User: The target is the archaeal large ribosomal subunit protein uL14.

Target sequence: MKPLGSNITRTLDLGAELTCADNSGAKELKIIGVKSRKGRRSRRESAGVGDIVKVKILRGDQEVKHQVFDAVVVRQAKEFQRPNGLSVKFEDNAAVLIEEETMLPKGNVTKGPIAKEVVQRFSPIGKIASKVV

Starting binder: ESPLERFLRIRDLLRKRIEAGEITPSELRNKMNLALSWLEDQEGVSEEEIREGRRVKEELLRRYAQ

Expert: All structures and outcomes here are computed predictions, with no experimental check.

User: The first candidate changes the binder with L34->M and E43->G. L34, in helix 2, rests on target P105 and K127, while E43, in a loop, grazes target K2. What happens?

Expert: It ranks worse than the starting design, which remains the parent. The model cannot place it confidently on the target. Flexible methionine may fill leucine's spot less well, or glycine may loosen the loop.

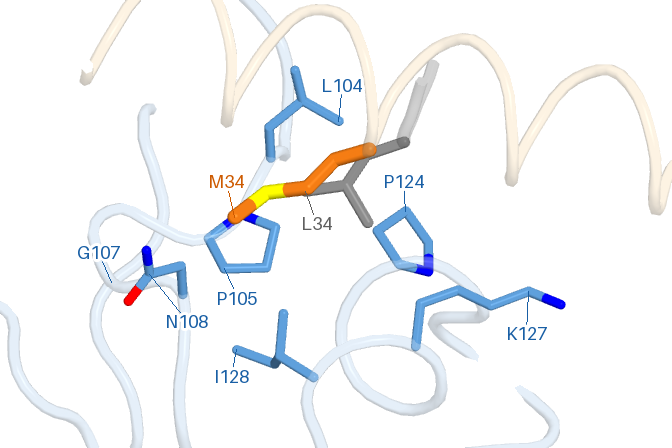
L34->M near target P105, P124 and K127, with the old side chain gray, the new one orange and target residues blue. Throughout, dashed lines are the polar contacts of just the one model drawn; the text counts only contacts that most of the models share.

User: What about L13->I alone? This helix 1 leucine lies against target E101.

Expert: That is expected to be a stronger binder, and it becomes the parent. I13 now meets target T102 instead. The side chain is equally large and greasy, so the gain probably comes from how its branched shape fits this loop.

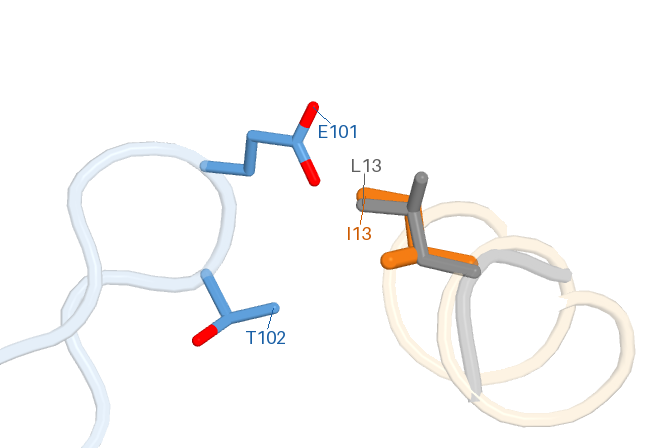
L13->I beside target E101 and T102.

User: Next come R9->Y, N30->K and E43->I. R9 and N30 only brush target E101 and N108, respectively, and E43 forms a salt bridge with target K2 in this parent.

Expert: The set is computed to be unfavorable. Y9 and K30 stay marginal, and I13's gain is kept, but I43 merely leans on K2. Losing the charge pair may contribute, though contacts elsewhere both form and break, obscuring the cause.

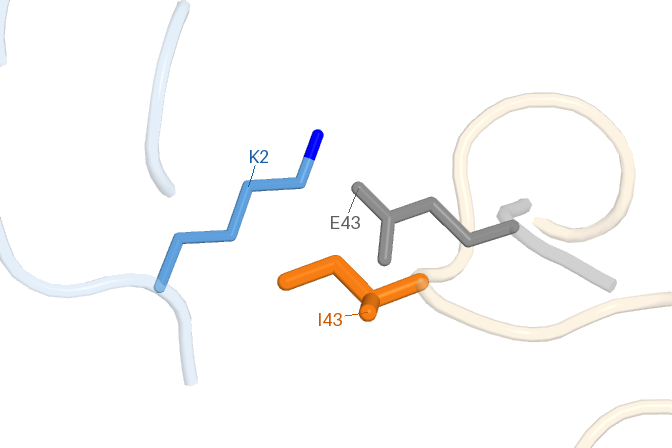
E43->I beside target K2.

User: And R17->I, A35->E and E43->Q? R17, in helix 1, pairs with target E99 and E101, A35 skims target L104, and E43 pairs with target K2.

Expert: This candidate ranks far worse, with no reliable placement on the target. It removes the charges behind those salt bridges and adds an acid near a hydrophobic residue. Any of these could hurt.

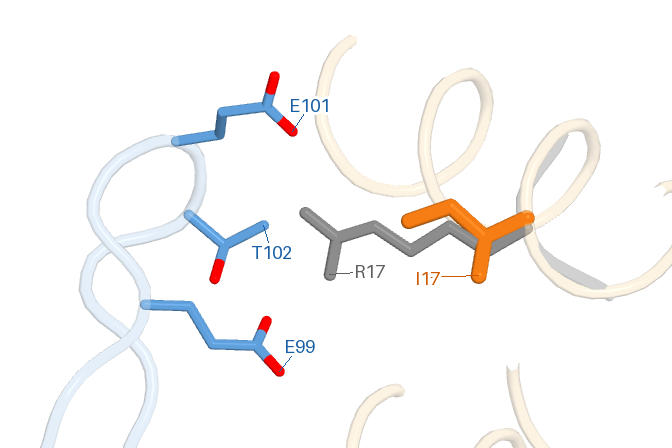
R17->I overlaid on the parent's pose, with target E99, E101 and T102.

User: How do L14->Y and S37->V fare? L14 has no consistent target contact, and S37 sits against target K127.

Expert: A much stronger binder is expected, and both changes enter the parent. Y14 hydrogen bonds to target E99 and T102 and packs against them and L104. V37 covers target S123 as well as K127. Tyrosine plausibly bridges a gap with its ring and polar tip, while valine suits the nonpolar stem of the lysine. Their separate shares are unknown.

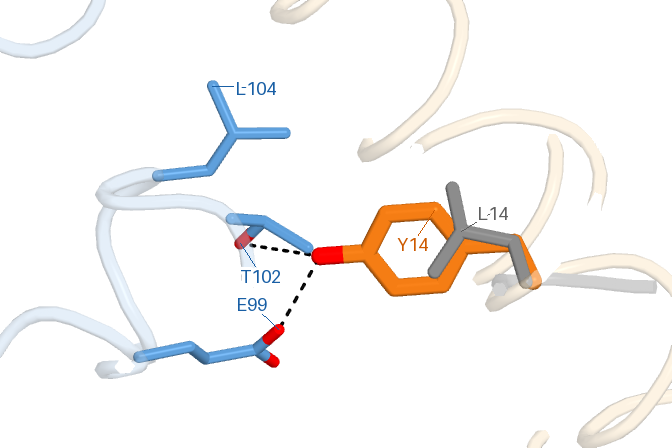
L14->Y with target E99, T102 and L104.

User: Consider N30->H, E40->K and D41->S, all in helix 2. N30 hardly reaches target N108, E40 holds no steady contact, and D41 rests on target S123.

Expert: Together they rank better and are carried forward. H30 settles against N108, S41 hydrogen bonds to S123, and K40 remains free of the target. A longer reach at 30 and a compact hydroxyl at 41 may explain the gain.

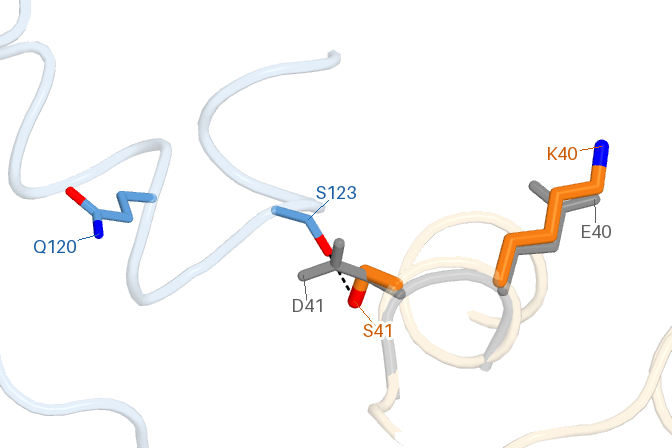
D41->S and E40->K near target Q120 and S123.

User: What of R6->H with L34->A? R6 hydrogen bonds to the backbone of target T102, and L34 now nestles among target L104, P105, P124, K127 and I128.

Expert: The pair is computed to be strongly unfavorable, and the binding pose becomes uncertain. Alanine probably leaves that largely hydrophobic pocket empty, and histidine may be too short to replace the arginine.

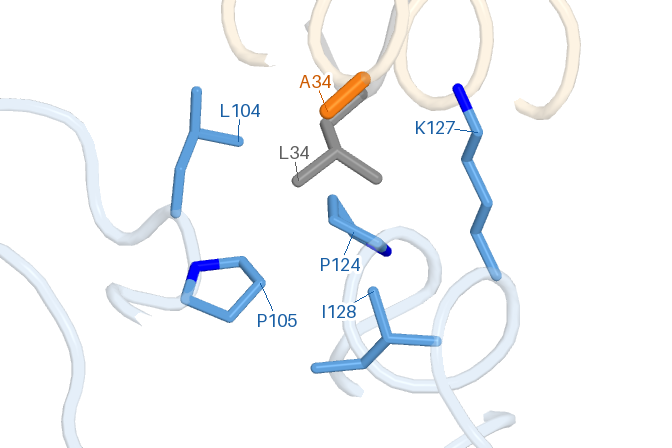
L34->A among target L104, P105, P124, K127 and I128.

User: Now take K31->Y, L34->R and E43->D. K31 has a salt bridge to target E99 and hydrogen bonds to the backbone of target P105 and K106. L34 fills its pocket, and E43 is barely in reach of target K2.

Expert: The expectation is a far weaker binder, again without a dependable pose. Arginine would bring charge into a greasy site beside target K127, a plausible cause, although this candidate cannot separate the three changes.

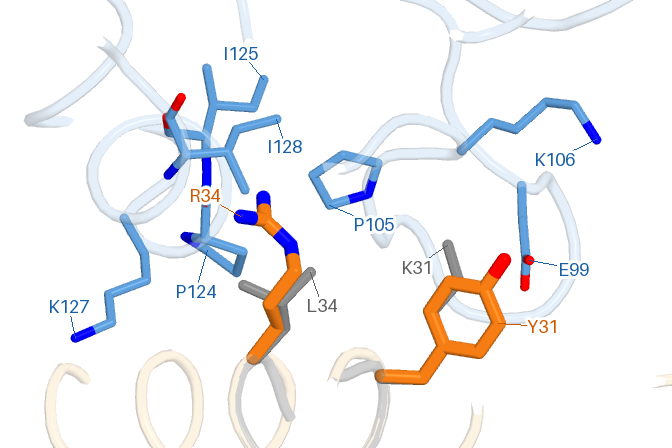
L34->R and K31->Y overlaid on the parent's pose, near target E99, P105, K106 and K127.

User: Suppose we combine R6->H, I13->Q and K31->N. R6 and I13 both contact target T102, and K31 bonds to target E99, P105 and K106.

Expert: That ranks much worse. H6 and N31 scarcely touch the target, Q13 moves to target E101, and binder Y14 loses its hold on target T102 and L104. The shorter side chains at 6 and 31 seem unable to span the distance to this loop.

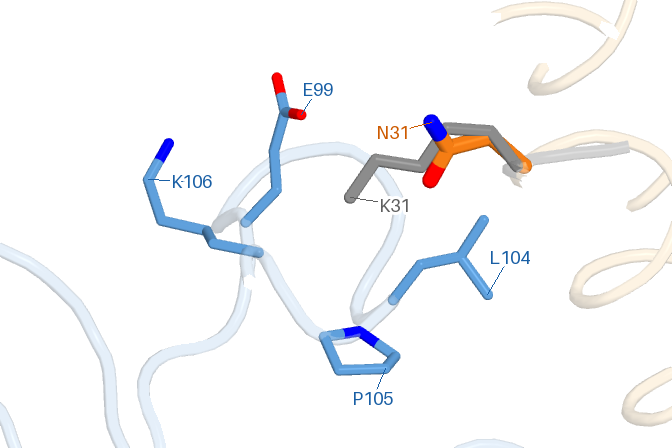
K31->N with target E99, L104, P105 and K106.

User: What about E22->K in a loop and N33->D in helix 2? Neither old residue has a lasting target contact.

Expert: The ranking is essentially unchanged, so the parent stays. Neither new residue engages the target, which probably explains why these charge changes matter so little together.

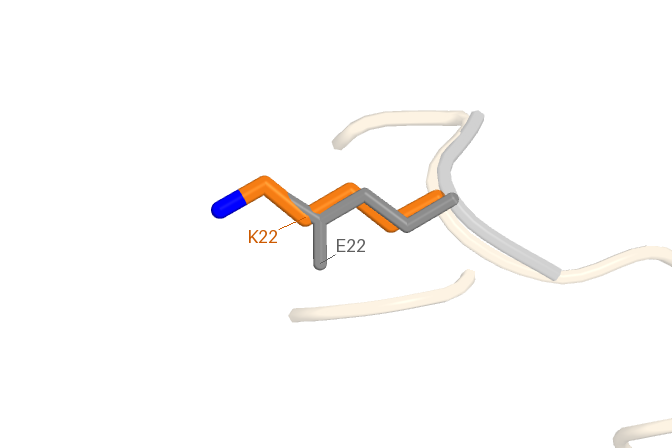
E22->K, with no target residue near enough to draw.

User: Then L34->Y with E43->D? L34 occupies the pocket between target P105 and I128, and E43 brushes target K2.

Expert: A weaker binder is expected. Y34 keeps most of the pocket contacts, loses target P124, reaches N108 and hydrogen bonds to the backbone of G107. D43 gains a salt bridge with K2. These added bonds don't explain the decline, but the ring may fit less snugly than leucine.

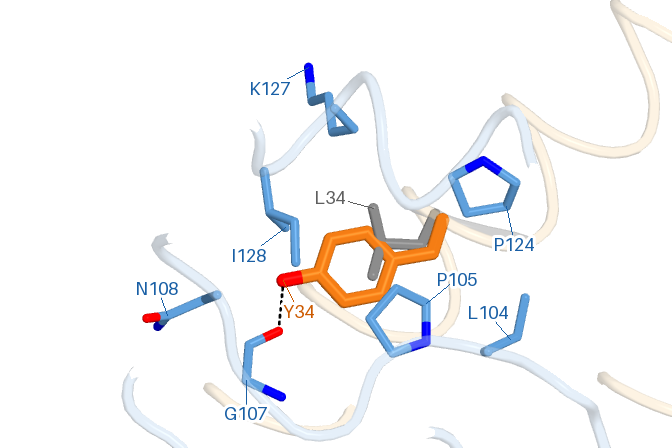
L34->Y with target P105, G107, N108, P124 and I128.

User: How about H30->F, L34->I and A35->V? H30 lies on target N108, L34 is in its pocket, and A35 just reaches target L104.

Expert: This is computed to be highly unfavorable. F30 adds target I128, and V35 stays peripheral, but I34 retains only target P124 and K127. Binder V37 loses its packing, and Y14 its bond to target T102. Isoleucine and valine branch close to the backbone and may shift how helix 2 sits.

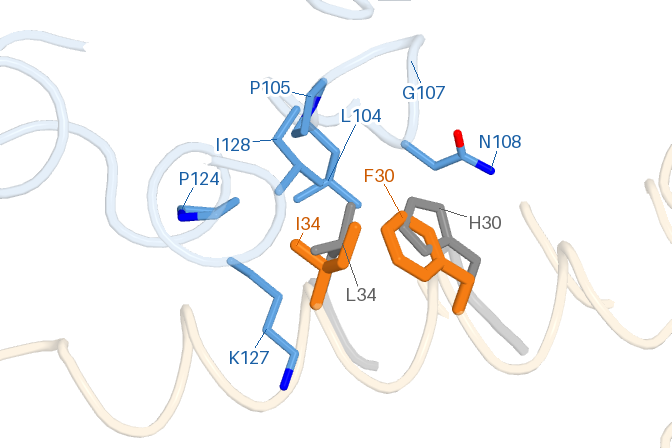
L34->I and H30->F near target P105, N108, P124, K127 and I128.

User: And H30->F paired with W38->R? H30 touches target N108, and W38, in helix 2, covers target P124.

Expert: It ranks far below the parent. F30 again meets target N108 and I128, while R38 keeps P124 and bonds to the backbone of target T102. Binder R6 and K31 each lose a hydrogen bond to the target's backbone. Arginine may cover proline less well than a broad ring does, though F30 could also be responsible.

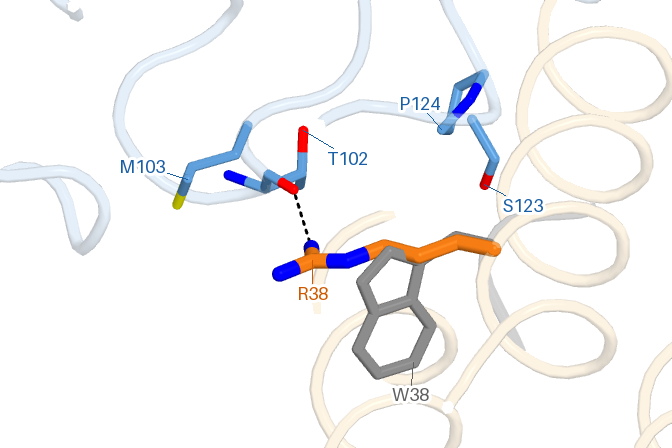
W38->R near target T102, S123 and P124.

User: What follows from R9->E, L34->Q and A35->P? R9 and A35 lightly touch target E101 and L104, respectively, and L34 sits in its pocket.

Expert: The candidate is expected to be a much weaker binder, and no trustworthy pose emerges. Each change is suspect: proline disrupts helices, glutamine is polar for that pocket, and E9 may repel target E101.

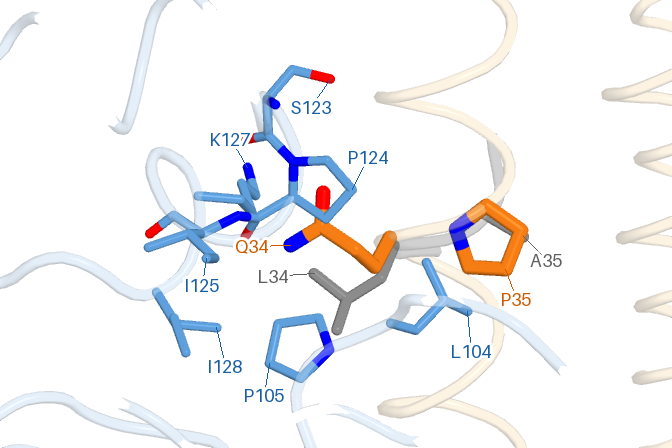
L34->Q and A35->P overlaid on the parent's pose, near target L104, P105, P124 and I128.

User: Take Y14->L, H30->N and W38->Y. Y14 engages target E99, T102 and L104, H30 meets target N108, and W38 rests on target P124.

Expert: These rank far worse. Y38 still touches P124, but L14 and N30, both starting residues, have no steady partner. Binder R6 and K31 also lose bonds to the target's backbone, while R9 and I13 pick up target E101. The lost reach at 14 and 30 likely matters, and the smaller ring at 38 may too.

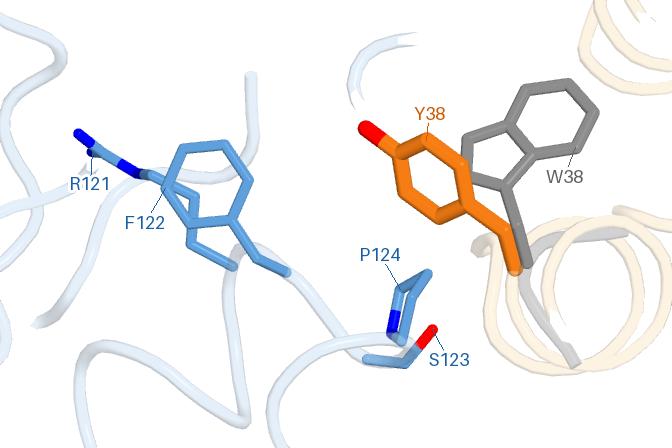
W38->Y beside target F122, S123 and P124.

User: What about I10->F, W38->I and S41->Q? I10, in helix 1, packs against target T102, W38 against target P124, and S41 hydrogen bonds to target S123.

Expert: The combination is computed to be very unfavorable. All three positions keep their partners, and I38 adds target L104. However, binder R6 and I13 let go of target T102, and V37 of S123, suggesting that the altered side chain sizes unsettle both helices.

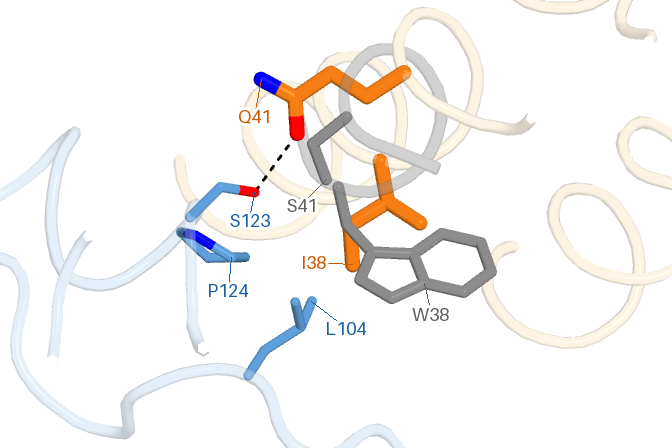
W38->I and S41->Q with target L104, S123 and P124.

User: And W38->F with E43->W? W38 lies over target P124, and E43 has only a faint contact with target K2.

Expert: This one ranks worse. F38 stays on P124 and W43 leans on K2. New hydrogen bonds involving backbone atoms appear, but binder R6 and Y14 lose theirs to target T102, and H30 leaves target N108. Tryptophan's full size at 38 may help hold the arrangement, though it is never replaced alone.

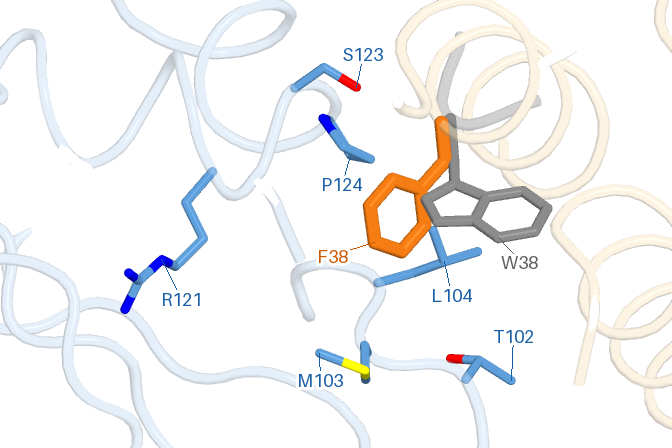
W38->F near target T102, L104, S123 and P124.

User: How do I10->M, K31->Y and E43->D do? I10 touches target T102, K31 bonds to target E99 and the backbone of P105 and K106, and E43 grazes target K2.

Expert: They are expected to give a stronger binder, which becomes the parent. M10 stays on T102, and D43 has no steady contact. Y31 hydrogen bonds to E99 and packs against target E99, L104 and K106. Binder H30 now bonds to the backbone of P105 and K106, while R6 loses its bond and I13 shifts to target E101. Tyrosine may help by adding packing while still serving E99. K31->Y and E43->D also appeared alongside L34->R, so that earlier setback now points to the arginine.

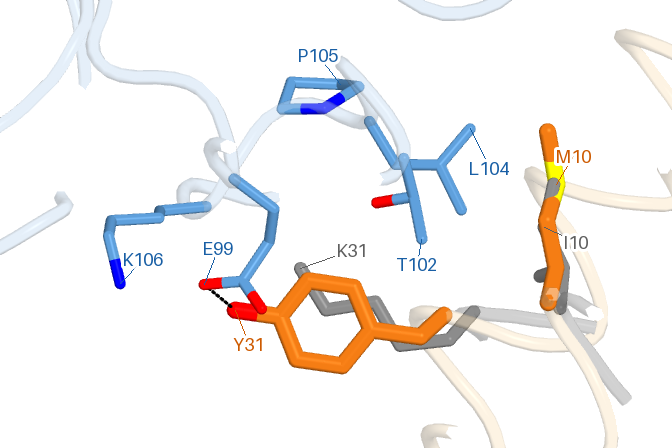
K31->Y and I10->M with target E99, T102, L104, P105 and K106.

User: Which design is best overall?

Expert: This latest parent, which ranks far better than the start and has a confidently predicted interface. It carries I10->M, L13->I, L14->Y, N30->H, K31->Y, S37->V, E40->K, D41->S and E43->D.

Final binder: ESPLERFLRMRDIYRKRIEAGEITPSELRHYMNLALVWLKSQDGVSEEEIREGRRVKEELLRRYAQ

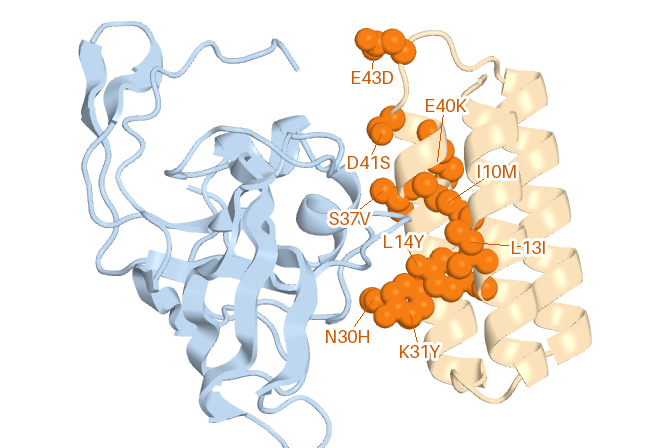
The whole final complex, with the target pale blue, the binder pale orange and side chains that differ from the start as orange spheres.

User: What does this target want from a binder?

Expert: Along the target loop from E99 to N108, the predictions favor side chains that combine packing with hydrogen bonding. Binder Y14 and Y31 both bond to E99 and lie against L104, R17 gives E99 a positive partner, and H30 bonds to the loop's backbone. Nonpolar M10 and I13 cover target T102 and E101.

Against the target helix, they favor leucine at binder position 34, among target P105, P124, K127 and I128. Beside it, they favor a broad tryptophan at 38 over target P124, a compact valine at 37 against target S123 and K127, and a small hydroxyl at 41 for S123.

They disfavor replacing binder L34 or W38, removing the charge at 17, or putting short side chains at 14, 30 and 31, though this evidence comes from combined changes. Binder positions 22 and 33 appear tolerant, and new contacts with target K2 bring no evident benefit. Extra bonds seem to help only when the central packing is preserved.